The target is a gephyrin-like protein from Euteleostomi, possibly a single domain of it.

Target sequence: MQGILDPRPTIIKARLSCDVKLDPRPEYHRCILTWHHQEPLPWAQSTGTQMSSRLMSMRSANGLLMLPPKTEQYVELHKGEVVDVMVIGRL

Starting nanobody, numbered sequentially along the chain: QVQLVETGGGLVQAGGSLRLSCATSGFIGDLNPGGWYRQAPGKERELVASILIPDYTYYADSVKGRFTISRDNAKNTISLEMNSLKPDDTAVYYCNIKDLLTDDPPNWGQGTQVTVSS

The predicted pose of the binder on its target:
Amino acid sequence: MQGILDPRPTIIKARLSCDVKLDPRPEYHRCILTWHHQEPLPWAQSTGTQMSSRLMSMRSANGLLMLPPKTEQYVELHKGEVVDVMVIGRL
Amino acid sequence: QVQLVETGGGLVQAGGSLRLSCATSGFIGDLNPGGWYRQAPGKERELVASILIPDYTYYADSVKGRFTISRDNAKNTISLEMNSLKPDDTAVYYCNIKDLLTDDPPNWGQGTQVTVSS
Repeated sequence: MQGILDPRPTIIKARLSCDVKLDPRPEYHRCILTWHHQEPLPWAQSTGTQMSSRLMSMRSANGLLMLPPKTEQYVELHKGEVVDVMVIGRL
Repeated sequence: QVQLVETGGGLVQAGGSLRLSCATSGFIGDLNPGGWYRQAPGKERELVASILIPDYTYYADSVKGRFTISRDNAKNTISLEMNSLKPDDTAVYYCNIKDLLTDDPPNWGQGTQVTVSS
């Protein structure tokens, strides 16, 4: 075991709390993961958008929302869709 | 402050290969996606490739299948392997590291010139 540095990050599945428009490039948004009673997947609420969440993102993001680039077929993701989130803090 | 040094540029014939390397003076972790950018004379700097972790990479359409970005956190380096080079790839190439925990603007190095002759 390599001691204190785990070489691989933990990536889990989570549901989007809000619709998200996709950028032509991949984007990574700070988020808060919240598990609800009796639900198998957590919800990810973005805290890192420039429009509304700077103060919230400074409080305690515990995840990094990993958004794919937009395609001709998919220009946005909708609330409830399952996405990848990297765990960056204590759950 | 993190310092960035790009190396590996040069003159190469069309169809050739180059490997660019970006050495950083600071720690690179999973919250610091790396990217390679290029700027041709008279044009705006454009993102060529980026990497958060090995399984999460991005490539501009113009370089897909020809360029490969990689990261070695133990060596604090980000590399760009460029194959099947074309004259249109001629530019100064810059690496950059973004800090996803802050909104600070990117810090640019001097870049490395890549020139592809026909």

All structures and binding effects described here are computed estimates that await experimental confirmation.

Leu52Phe, in the binder's CDR2, is predicted to leave binding about unchanged from the starting design, which serves as the first reference. Leu52 rests against the target's Tyr28, Leu64 and Met86. Phenylalanine keeps the hydrophobic character in a larger, flatter shape, but the variant has no reliable pose to show how the ring fits. The substitution is not kept.

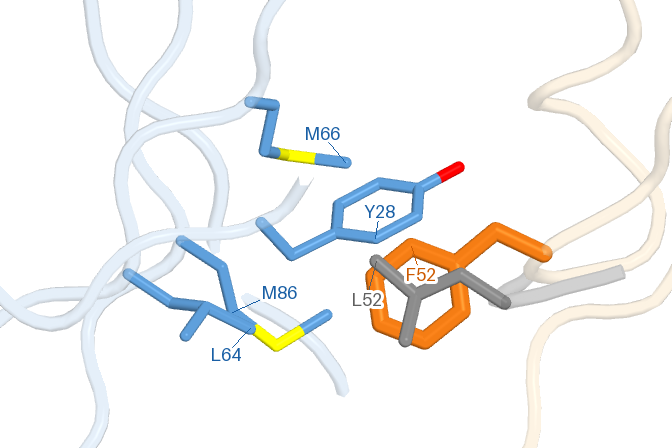
Leu52Phe near the target's Tyr28, Leu64, Met66 and Met86, with the old side chain in gray, the new one in orange and target residues in blue. In every panel, a dashed line is a polar contact in that particular model; only those that persist from model to model count as bonds in the text.

Relative to the reference, Asp30Leu + Tyr58Met + Asp103Tyr weakens the modelled association. The binder's Asp30, in CDR1, only grazes the target's Pro9 and Met86, whereas Tyr58 in CDR2 lies against Pro26 and Asp103 in CDR3 forms a salt bridge with the target's Arg30. The variant cannot be placed with confidence. Losing the charge pair or the ring at 58 may outweigh anything leucine offers, and the set is dropped.

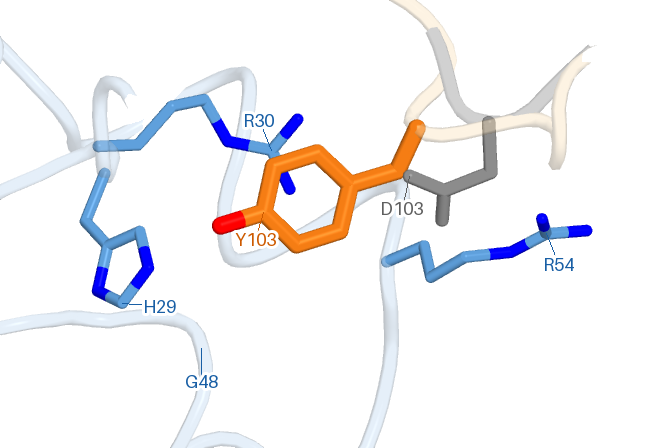
Asp103Tyr with the target's His29, Arg30, Gly48 and Arg54.

For Ser50Lys + Tyr56Phe + Leu101Val, the computed affinity falls. Ser50 and Leu101 are marginal to the interface, brushing the target's Pro26 and Arg30 respectively. Tyr56 sits against the target's Ile11, Met66 and Asp84 and hydrogen-bonds to Asp84. Phenylalanine lacks the hydroxyl for that bond, and lysine brings bulk and charge to position 50, but without a dependable pose the cause remains open. The reference stands.

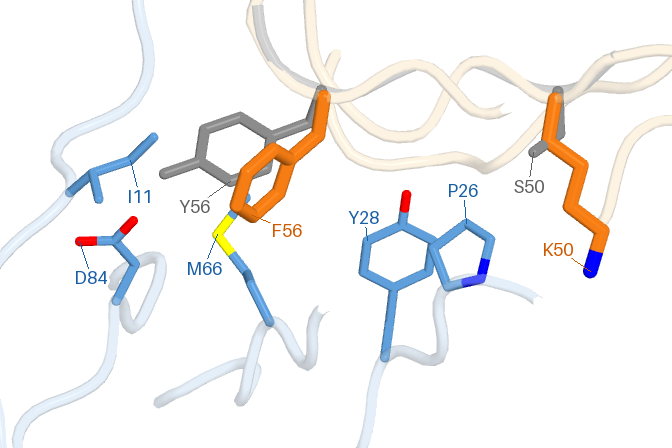
Tyr56Phe and Ser50Lys laid onto the reference pose, near the target's Ile11, Pro26, Tyr28, Met66 and Asp84.

Leu100Lys + Asp103Ser, both in CDR3, is predicted to weaken binding. Leu100 covers the target's Tyr28 and Leu64 while its backbone hydrogen-bonds to Arg30. No clear binding mode emerges for the variant. Lysine would put a positive charge on a hydrophobic patch near that arginine just as serine removes the compensating negative charge, a plausible reason for the loss. Neither is retained.

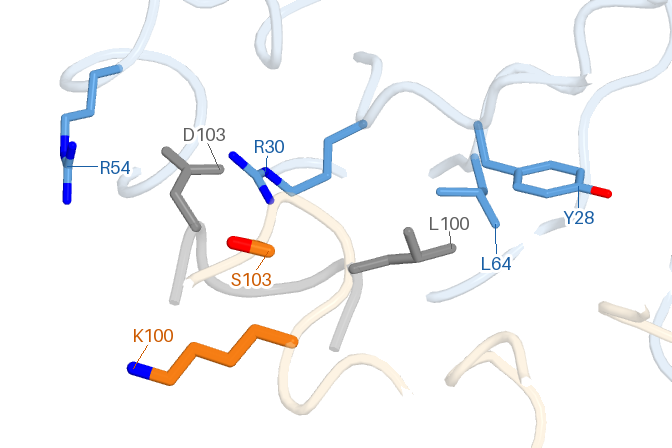
Leu100Lys and Asp103Ser laid onto the reference pose, near the target's Tyr28, Arg30, Arg54 and Leu64.

Compared with the reference, Tyr56Asp scarcely alters the modelled association. It removes the ring that meets the target's Ile11 and Met66 and replaces the hydrogen-bond partner of Asp84 with a like charge. Chemistry would suggest a penalty, and the uncertain pose does not explain its absence. Tyr56 stays, although it does not appear indispensable at this stage.

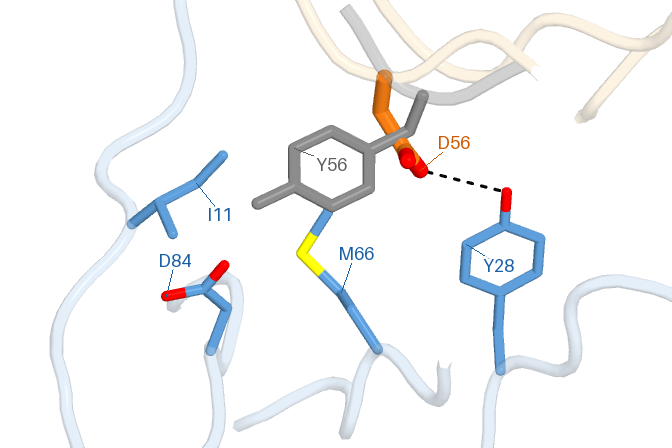
Tyr56Asp with the target's Ile11, Tyr28, Met66 and Asp84.

With Ile53Tyr + Tyr58Asp, the predicted affinity drops. Ile53 in CDR2 fits against the target's Pro9 and Met86, and Tyr58 against Pro26. The variant lacks a trustworthy pose. Tyrosine may be too large for the first site, or aspartate a poor partner for the nonpolar proline ring at the second. Both are discarded.

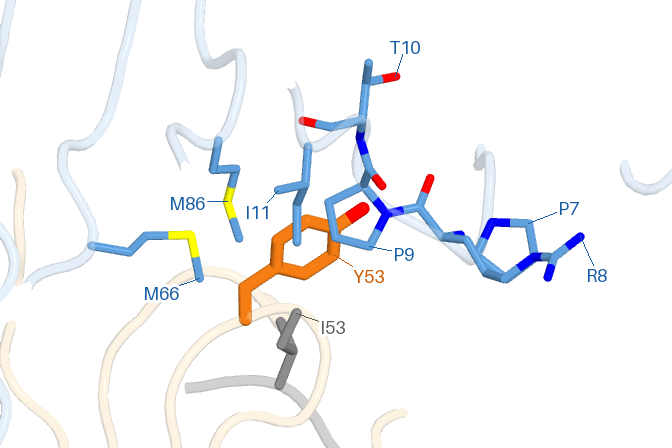
Ile53Tyr laid onto the reference pose, near the target's Pro7 to Ile11, Met66 and Met86.

Tyr56His + Leu100Met + Leu101Gln is expected to leave binding much as it is. His56 keeps the target's Met66 and reaches Tyr28, but gives up Ile11 and Asp84. Met100 holds Tyr28 while losing Leu64 and the backbone bond to Arg30. Gln101 meets the target's Met58, and the binder's Asp55 gains a salt bridge to Arg8. Gains and losses seem to cancel, and the starting design remains the reference.

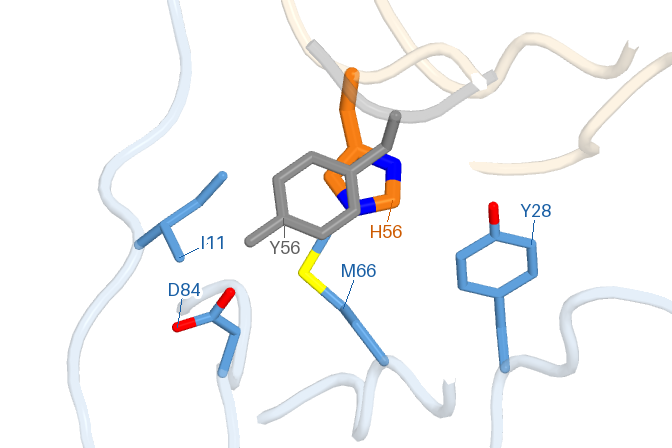
Tyr56His with the target's Ile11, Tyr28, Met66 and Asp84.

Relative to the reference, Ile53Glu + Tyr56Lys weakens the computed association. Glutamate and lysine might in principle pair with the target's Arg8 and Asp84, but no convincing pose supports this. Both replace side chains that cover nonpolar surface. Since position 56 tolerates a charged aspartate, the glutamate facing Pro9 and Met86 is a reasonable suspect, though it is not tested alone. The pair is not kept.

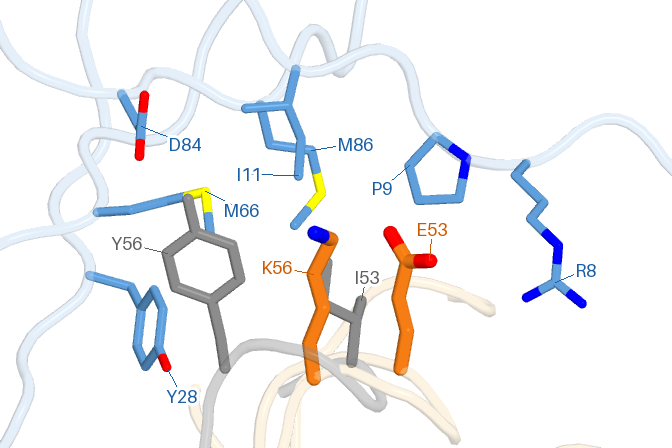
Tyr56Lys and Ile53Glu with the target's Arg8, Pro9, Ile11, Tyr28, Met66, Asp84 and Met86.

For Asp30Trp + Leu101Met, the computed affinity rises. Where aspartate made only glancing contact, Trp30 spreads over the target's Arg8, Pro9 and Met86 and hydrogen-bonds to the backbone of Pro7. An indole suits such a site because it combines a broad nonpolar face with a hydrogen-bond donor. Met101 settles against the target's Ile88. The pose shifts, separating Ile53 from Met86 and Tyr56 from Ile11. Two peripheral positions now engage the target, which probably explains the gain, and this variant becomes the reference.

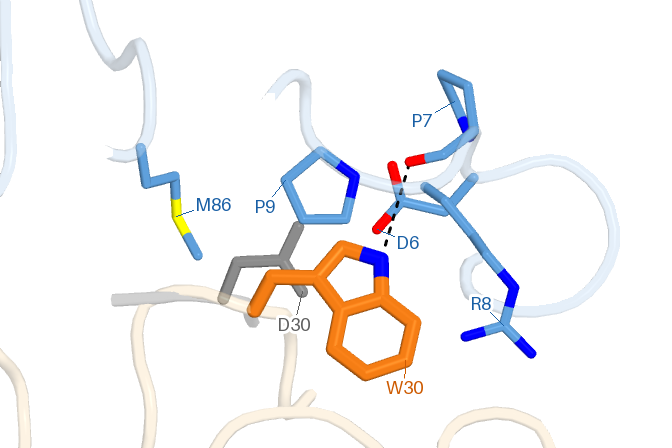
Asp30Trp with the target's Asp6, Pro7, Arg8, Pro9 and Met86.

Leu52Phe + Tyr58Ser + Asp103Glu is predicted to weaken binding greatly. In the new reference, Leu52 contacts the target's Tyr28, Met66 and Met86, Tyr58 contacts Arg25 and Pro26, and Asp103 pairs with Arg30 and touches Ser52. The variant has no well-defined pose. Serine removes a broad ring, and glutamate preserves the charge but changes its reach. Phe52 was neutral earlier, though in a different setting, so no substitution can be singled out. All are dropped.

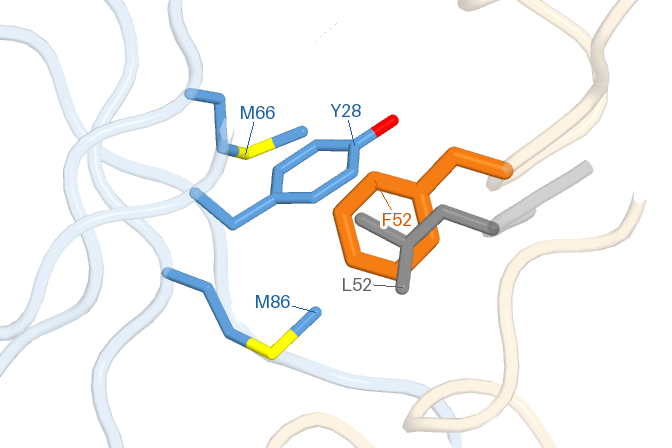
Leu52Phe with the target's Tyr28, Met66 and Met86.

Relative to the reference, Pro33Leu strengthens the modelled association. Both residues at this CDR1 position lie against the target's Tyr28, but leucine may cover the ring better and allow the loop more freedom. Elsewhere, Tyr56 regains Ile11 and framework Asn73 hydrogen-bonds to the target's Asp6, while Leu52 loses Met66 and Tyr58 loses Arg25. The gain belongs to this one substitution, even if it acts partly through resettling the interface. Leu33 is carried forward.

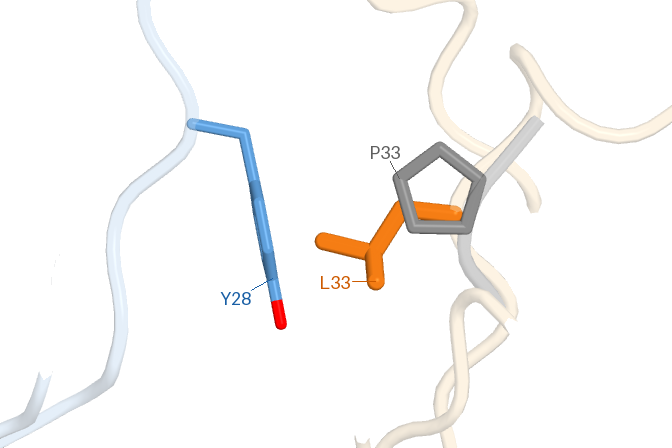
Pro33Leu with the target's Tyr28.

With Leu31Gly + Leu52Ile + Tyr58His, the predicted affinity goes up. Gly31 in CDR1 gives up leucine's contact with the target's Ile88 and only skims Leu64. Ile52 keeps Tyr28 but leaves Met86, His58 retains Pro26 and exchanges Pro69 for Arg25, and Tyr56 slips off Ile11. These contacts do not readily explain an improvement, although less bulk might let the loops seat more comfortably. All three enter the reference.

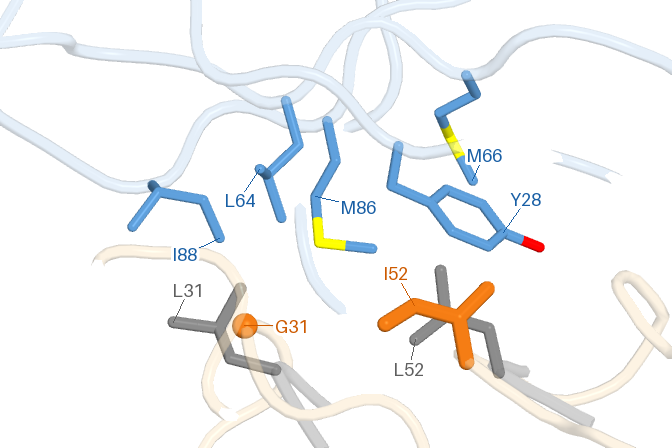
Leu52Ile and Leu31Gly with the target's Tyr28, Leu64, Met66, Met86 and Ile88.

Trp30Met + Ile52Met + His58Tyr is expected to weaken binding sharply. Met30 touches the target's Pro9 and Met86 but loses the Arg8 contact and the hydrogen bond to Pro7, and the binder's Pro54 also parts from Arg8. Met52 adds Met86 and Tyr58 adds Pro69, evidently without compensating. The looser hold on the target's Pro7 and Arg8 is a likely contributor, and the reference is unchanged.

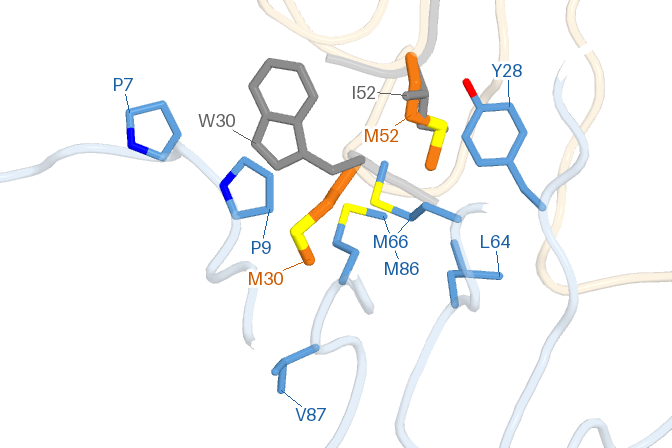
Trp30Met and Ile52Met with the target's Pro7, Pro9, Tyr28, Leu64, Met66, Met86 and Val87.

Compared with the reference, Ile53Val + Pro54Val + Asp55Pro strengthens the computed association. Within this CDR2 turn, Val53 keeps the target's Pro9 but loses Ile11. Val54 forms a backbone hydrogen bond to Arg8 where proline only made nonpolar contact, while Pro55 surrenders aspartate's salt bridge to Arg8 and has no lasting contact of its own. Tyr56 returns to Ile11, and Met101 reaches the target's Ala61. Moving the proline frees a backbone NH at 54 and may shape the turn more favorably, enough to offset an exposed charge pair. The set is adopted.

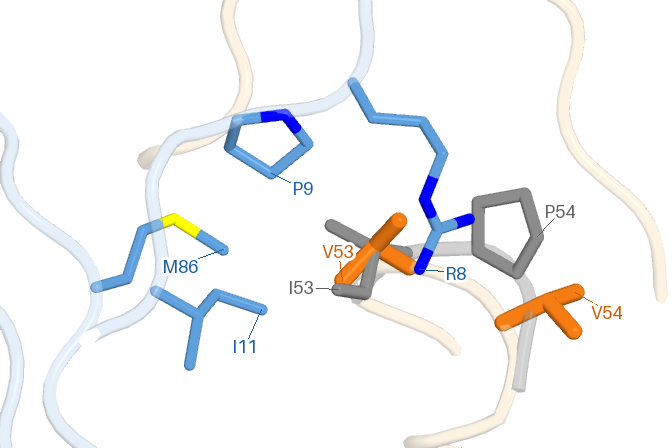
Ile53Val and Pro54Val with the target's Arg8, Pro9, Ile11 and Met86.

For Tyr56Arg + Asp103Tyr, the modelled affinity falls steeply. Arginine could in principle pair with the target's Asp84, but it gives up the ring against Ile11 and Met66, and Tyr103 cannot form the salt bridge to the target's Arg30. The variant's placement is unresolved. Earlier replacements of Asp103 also accompanied losses, which points toward that position without isolating it. Neither substitution is kept.

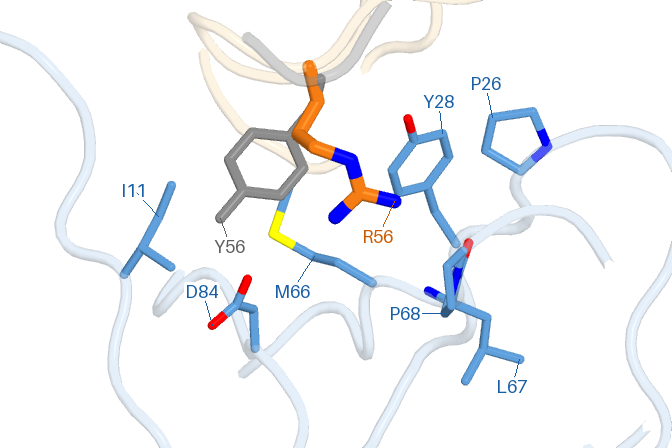
Tyr56Arg laid onto the reference pose, near the target's Ile11, Pro26, Tyr28, Met66, Leu67, Pro68 and Asp84.

Trp30Asp + Ile52Leu + His58Tyr, which restores three starting residues, is predicted to weaken binding. Leu52 and Tyr58 meet the same target residues as the side chains they replace, and Val53 picks up Met86. The binder's Asp30, however, touches only Pro9, losing Arg8, Met86 and the bond to Pro7. The contacts therefore implicate the missing tryptophan, although subtler effects at 52 and 58 are possible. The reference holds.

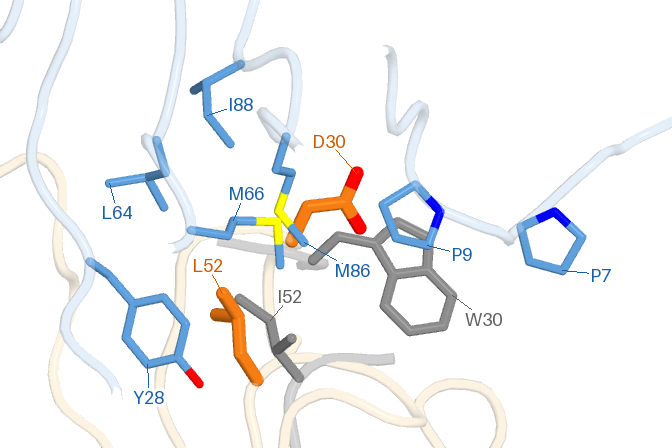
Trp30Asp and Ile52Leu with the target's Pro7, Pro9, Tyr28, Leu64, Met66, Met86 and Ile88.

Relative to the reference, Gly31Leu + Ile52Asp + Met101Leu greatly weakens the modelled association. Leu31 contacts the target's Pro9, Leu64 and Met86, while Trp30 loses Met86, suggesting competition for space. Asp52 hydrogen-bonds to Tyr28 but leaves Met86 and brings a charge into largely nonpolar surroundings. Leu101 keeps only Ile88, where the longer methionine also reached the target's Arg30, Ala61 and Leu64. Tyr56 loses Ile11, and His58 trades Arg25 for Pro69. Any of the three substitutions could contribute, and none is retained.

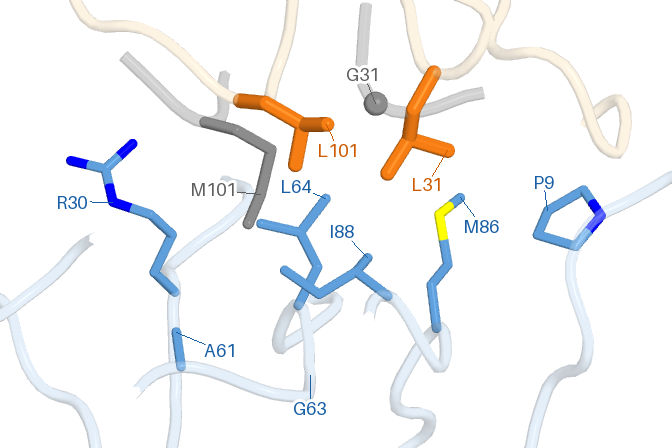
Met101Leu and Gly31Leu with the target's Pro9, Arg30, Ala61, Gly63, Leu64, Met86 and Ile88.

The best design carries Asp30Trp + Leu31Gly + Pro33Leu + Leu52Ile + Ile53Val + Pro54Val + Asp55Pro + Tyr58His + Leu101Met. It is predicted to bind far better than the starting nanobody, with a confidently modelled interface.

Final sequence: QVQLVETGGGLVQAGGSLRLSCATSGFIGWGNLGGWYRQAPGKERELVASIIVVPYTHYADSVKGRFTISRDNAKNTISLEMNSLKPDDTAVYYCNIKDLMTDDPPNWGQGTQVTVSS

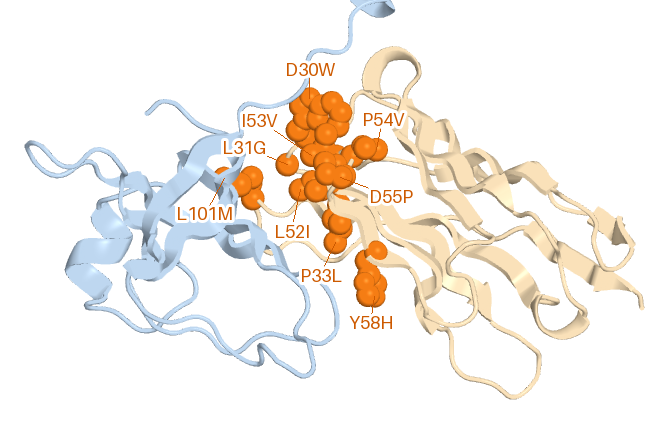
The whole final complex, with the target in pale blue, the binder in pale orange and side chains that differ from the start as orange spheres.

On this target, the predictions favor uncharged, hydrophobic coverage of the surface formed by Tyr28, Leu64, Met86 and Ile88. The binder's Leu33, Ile52 and Leu100 gather around Tyr28, and a long, flexible Met101 extends across Ala61, Leu64 and Ile88. Of the retained substitutions, only Leu33 is shown to help by itself. Along the target's Pro7 to Pro9 loop, the favored arrangement is a large aromatic hydrogen-bond donor at binder position 30, glycine beside it, a compact aliphatic residue at 53 and a backbone bond from 54, followed by proline.

At the edges, the models favor a short acidic side chain at 103 opposite the target's Arg30 and a ring at 58 against Arg25 and Pro26, with histidine in the best design and framework Leu47 also touching Arg25. Tyr56 suits Ile11, Met66 and Asp84, although it tolerated replacement in the starting design. The changes to avoid, all inferred from combined substitutions, are removing Trp30 or Asp103, losing the ring at 58, and placing charges at 52, 53 or 100, where the binder faces nonpolar surface.